# Editing a nanobody against a Paraglaciecola peroxiredoxin

The target, a peroxiredoxin from Paraglaciecola: MNYEKLTPGANFPSIQVLDKEGKTQSLVAPQQADNWTLLVVYRGVHCPICSKYLTQLQEMRSQFQDINVDIVAVSADSVEQLNTKLADVSVEFPVYAGLNKDHMRKLGLYVSQPTSDAETDHDFPEPGLFVINNDNKVQVLEIANSPFVRPDLKMLVSGLGYTRKNNYPIRGTKTI

The starting nanobody, numbered sequentially along its chain: EVQLVESGGGLVQAGGSLRLSCVASGITLKDYAMAWYRQPPGNERDWVATIYKGKTYYADSVKGRFTVSRDNAKNTLYLQMNSLEPEDTATYYCWDYDYDIWGQGTLVTVSS

All structures here, and all verdicts on whether an edit helped binding, came from computation rather than experiment.

## Step 1: Y57D

The starting design was the first template, the best design so far against which each edit was compared. Its Y57, in CDR2, rested against the target's E21, G22 and V79 and hydrogen-bonded to E80.

With aspartate there, the nanobody ranked far worse, and the model could not place it reliably. The edit probably cost a broad packing surface while bringing a negative charge near the target's glutamates.

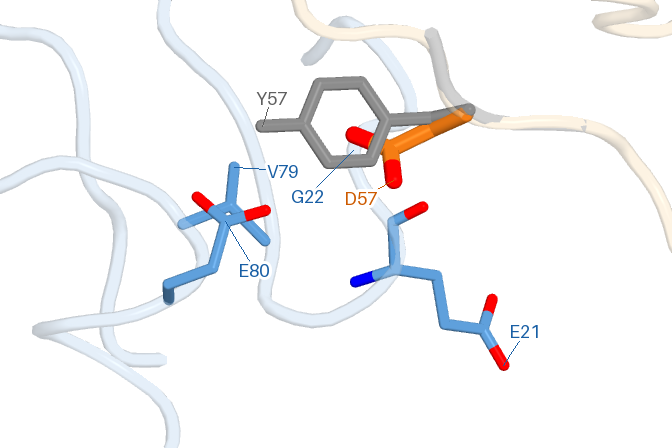
Y57D laid onto the template's pose near target E21, G22, V79 and E80, with the old side chain gray, the new one orange and target residues blue. Throughout, dashed lines are the polar contacts of just the one model drawn; the text follows the consensus of the predictions, so the two can differ.

## Step 2: K55L

Also in CDR2, K55 lay against the target's E80 and formed a salt bridge with it.

The leucine variant was less likely to bind, by the model, and had no dependable pose. Leucine can mimic lysine's greasy stem but not its charged tip, so losing the salt bridge was a plausible cause.

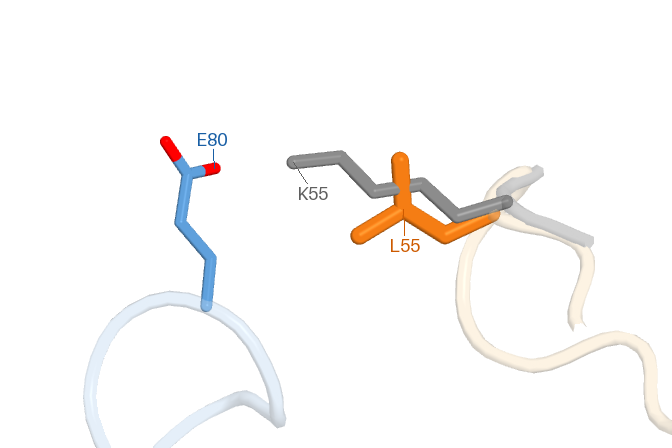
K55L beside target E80.

## Step 3: Y52Q

The ring of Y52, another CDR2 residue, sat against the target's L18 and G98.

Glutamine ranked better, and Y52Q entered the template. The new side chain leaned on target S78 and hydrogen-bonded to the backbone of V79, while binder K53 gained a salt bridge with target D121 and binder Y97 settled against G98. Binder Y37 lost its hydrogen bond to the T24 backbone and Y97 lost its bond to N100, but binder D98 was no longer close to the like-charged target D102. A slimmer, flexible amide may have let CDR2 seat more comfortably, though the gain could not be traced to any single contact.

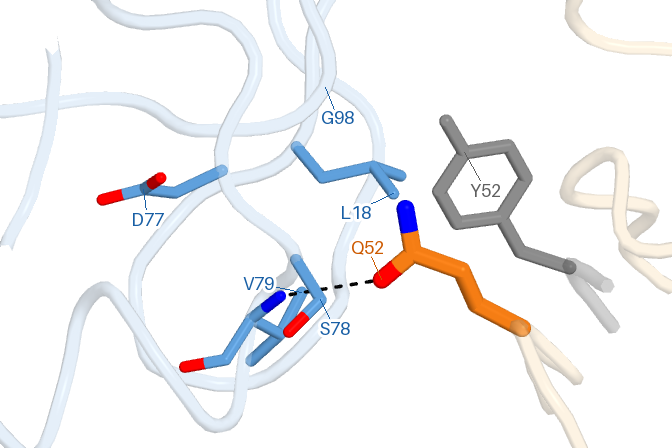
Y52Q among target L18, D77, S78, V79 and G98.

## Step 4: A35L

At the end of CDR1, A35 only grazed the target's T24.

Leucine left the ranking about the same, so the template kept alanine. The nanobody took a different pose, with L35 just brushing target N100. The extra bulk apparently found no useful pocket to fill.

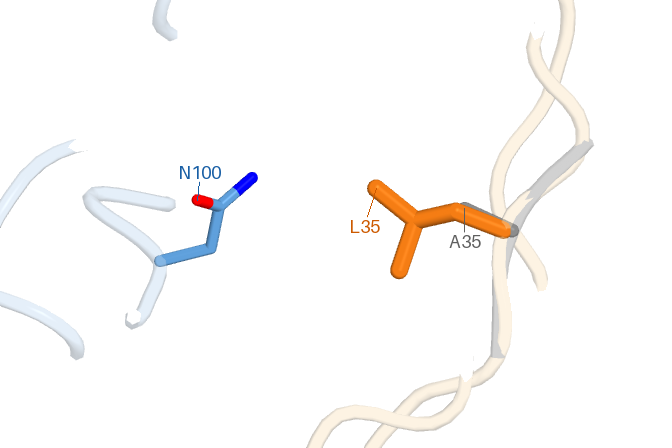
A35L near target N100, with the old binder laid onto the new pose.

## Step 5: Y57F

This edit removed only the hydroxyl of Y57, which in the current template still lay against target E21, G22 and V79.

The result was expected to be a weaker binder. Phenylalanine held on to G22 and V79 but lost touch with E21. The template already lacked the original hydrogen bond to E80, so the hydroxyl more likely helped by extending the ring's reach or suiting the polar surroundings.

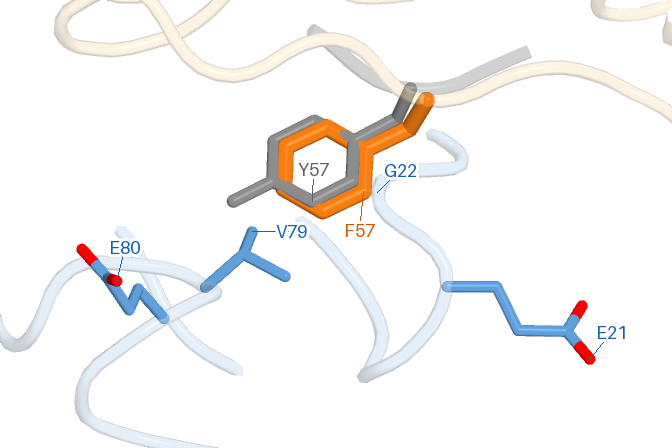
Y57F with target E21, G22, V79 and E80.

## Step 6: Y57L

Leucine was next to replace Y57 over the target's E21, G22 and V79.

This variant ranked far worse, with no trustworthy pose. Hydrophobicity alone seemed insufficient. Glycine leaves the target's backbone exposed, and a flat ring can cover such a surface better than a short, branched chain.

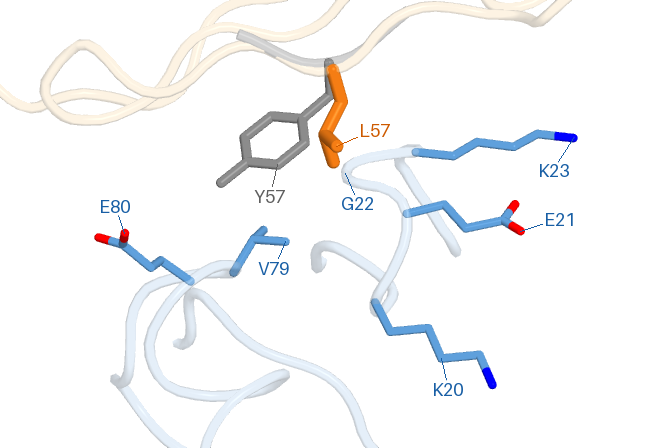
Y57L laid onto the template's pose near target K20, E21, G22, K23, V79 and E80.

## Step 7: K55Q

Glutamine, polar but neutral, took the place of K55, the salt-bridge partner of target E80.

The model judged this design less likely to bind. Q55 still touched E80 but could not form an ion pair with it. Together with the leucine result, this suggested that the charge itself mattered.

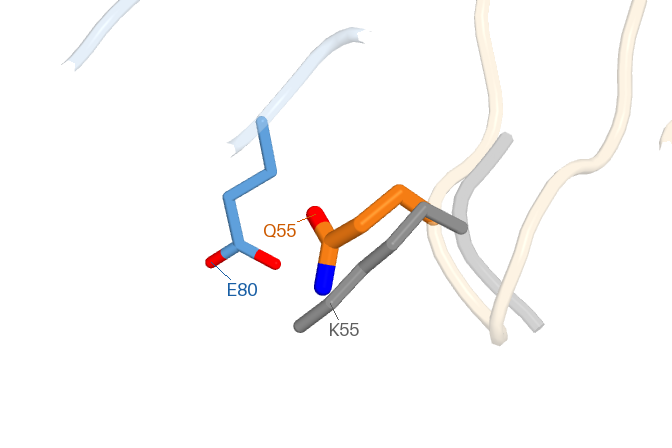
K55Q beside target E80.

## Step 8: K55Y

Here an aromatic ring replaced K55, whose charged tip paired with target E80.

Tyrosine ranked far worse, and no convincing complex emerged. Beyond giving up the charge, the bulky ring may have fitted poorly where a flexible chain had been.

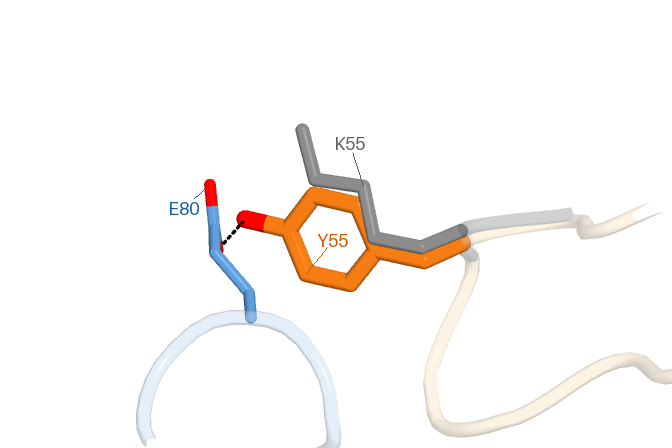
K55Y and target E80.

## Step 9: W95V

In CDR3, W95 spread across the target's Q16 and T24, both in strands.

The valine variant was expected to be a much weaker binder, and its position on the target was uncertain. Valine is probably too small to span those residues as the indole did. The tryptophan may also have supported the shape of CDR3.

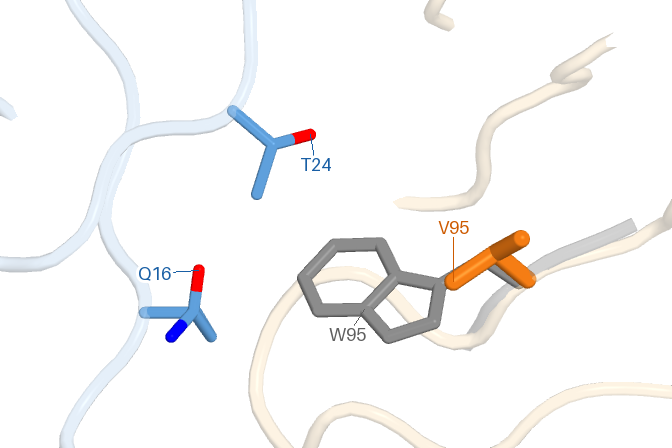
W95V laid onto the template's pose by target Q16 and T24.

## Step 10: Y57K

This step put a positive charge in place of Y57, the ring covering target E21, G22 and V79.

By the model, the nanobody became far less likely to bind, and it had no reliable pose. Nearby glutamates evidently did not make lysine a good substitute. Since phenylalanine had done the least harm here, aromatic shape appeared to count for more than charge.

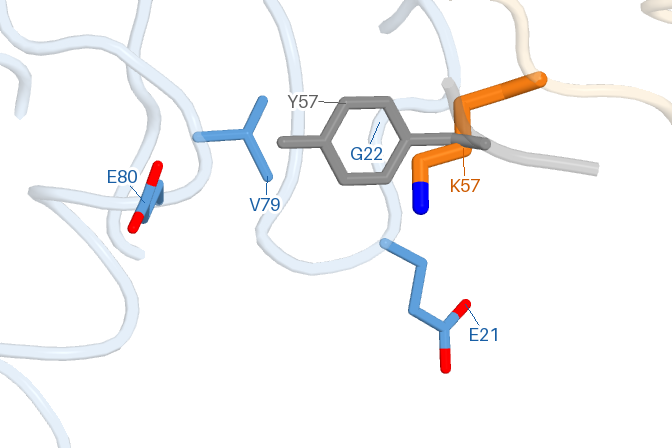
Y57K near target E21, G22, V79 and E80.

## Step 11: A33V

The small CDR1 residue A33 made only glancing contact with the target's L18.

Valine ranked far better, and A33V joined Y52Q in the template. V33 still only skimmed L18, so the contacts did not account for so large a gain. Its branched side chain may have filled a little space beside the leucine or steadied the neighboring binder loops.

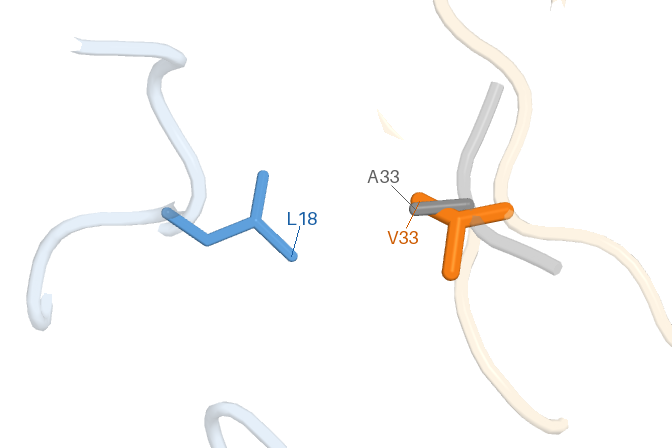
A33V next to target L18.

## Step 12: L29I

L29, earlier in CDR1, had no lasting contact with the target.

Swapping it for isoleucine made little difference to the ranking, and the edit was not kept. I29 did not engage the target either, and a similar hydrophobic side chain presumably served the loop equally well.

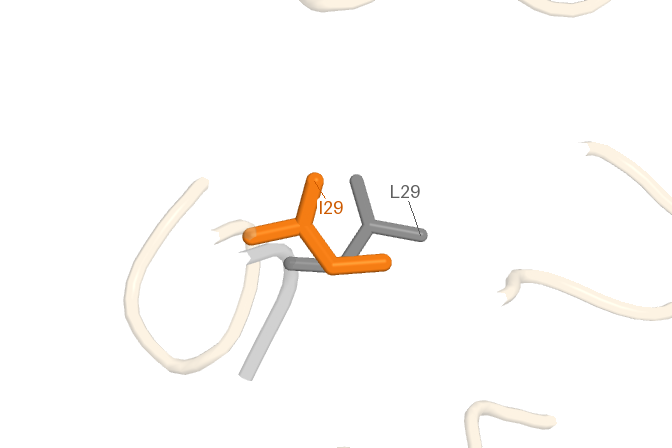
L29I, with no target residue close enough to draw.

## Step 13: K55P

Proline replaced K55, which lay along target E80 and formed a salt bridge with it.

This design was far less likely to bind, by the model, and could not be positioned with confidence. Like every substitution tried here, proline removed the positive charge. Its rigid backbone may also have distorted the CDR2 turn.

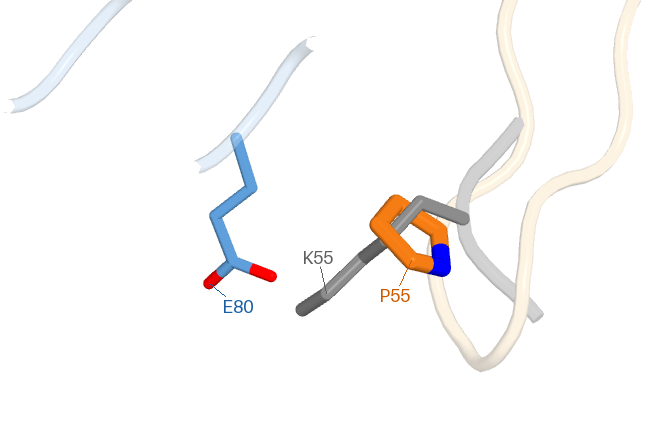
K55P near target E80.

## Step 14: Y32D

Y32 in CDR1 did not touch the target consistently.

The aspartate variant was expected to be a stronger binder, and Y32D was added to the template. D32 made no stable contact either, and binder Y97 stopped packing against target Q16. Neither observation explained the improvement, which may have come indirectly through loop shape.

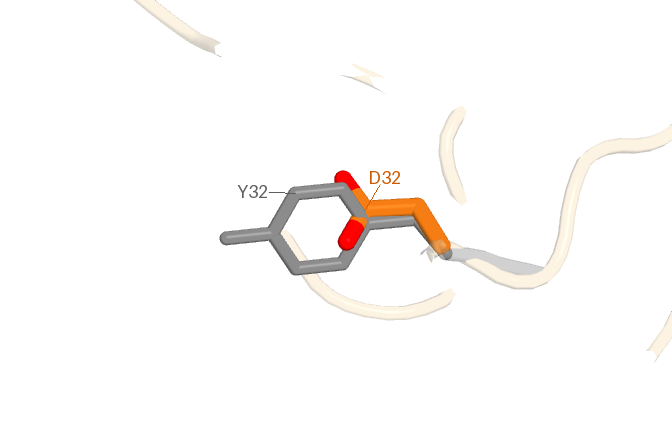
Y32D, with no target residue within drawing range.

## Step 15: Y97L

In CDR3, Y97 hydrogen-bonded to the backbone of target Q16 and G98 and nestled against V17, L18 and G98.

Leucine ranked about level with the template, which kept its tyrosine. L97 rested on target T24 instead, and binder T50 picked up contact with L18. This new packing may have offset the lost interactions.

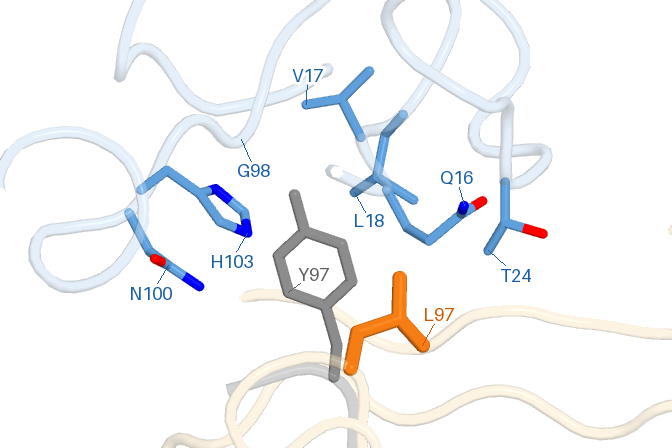
Y97L among target Q16, V17, L18, T24, G98, N100 and H103.

## The resulting design

The best design carried Y32D+A33V+Y52Q. It ranked far better than the start and had a confidently predicted interface.

Its sequence: EVQLVESGGGLVQAGGSLRLSCVASGITLKDDVMAWYRQPPGNERDWVATIQKGKTYYADSVKGRFTVSRDNAKNTLYLQMNSLEPEDTATYYCWDYDYDIWGQGTLVTVSS

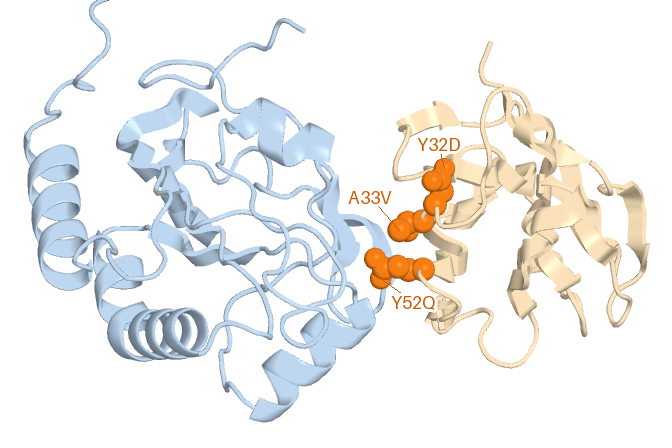
The whole final complex, with the target pale blue, the binder pale orange and the side chains changed by Y32D+A33V+Y52Q as orange spheres.

## What this target wants from a binder

The predictions favored a positive charge at binder position 55 facing target E80, an aromatic ring at 57 over E21, G22 and V79, preferably tyrosine, and a large side chain such as tryptophan at 95 across Q16 and T24. At 52 they preferred glutamine, which reached the V79 backbone and came with a salt bridge from binder K53 to target D121. Valine at 33 and aspartate at 32 also helped, for reasons the contacts left unclear.

Binder Y37, W47 and T50 held the target's G22 to T24 stretch in the final model, but were never varied. Binder positions 29, 35 and 97 tolerated the aliphatic swaps tried, although the pose changed with A35L. The predictions argued against neutralizing K55, especially with tyrosine or proline, against putting a charged or aliphatic residue at 57, and against shrinking W95 to valine.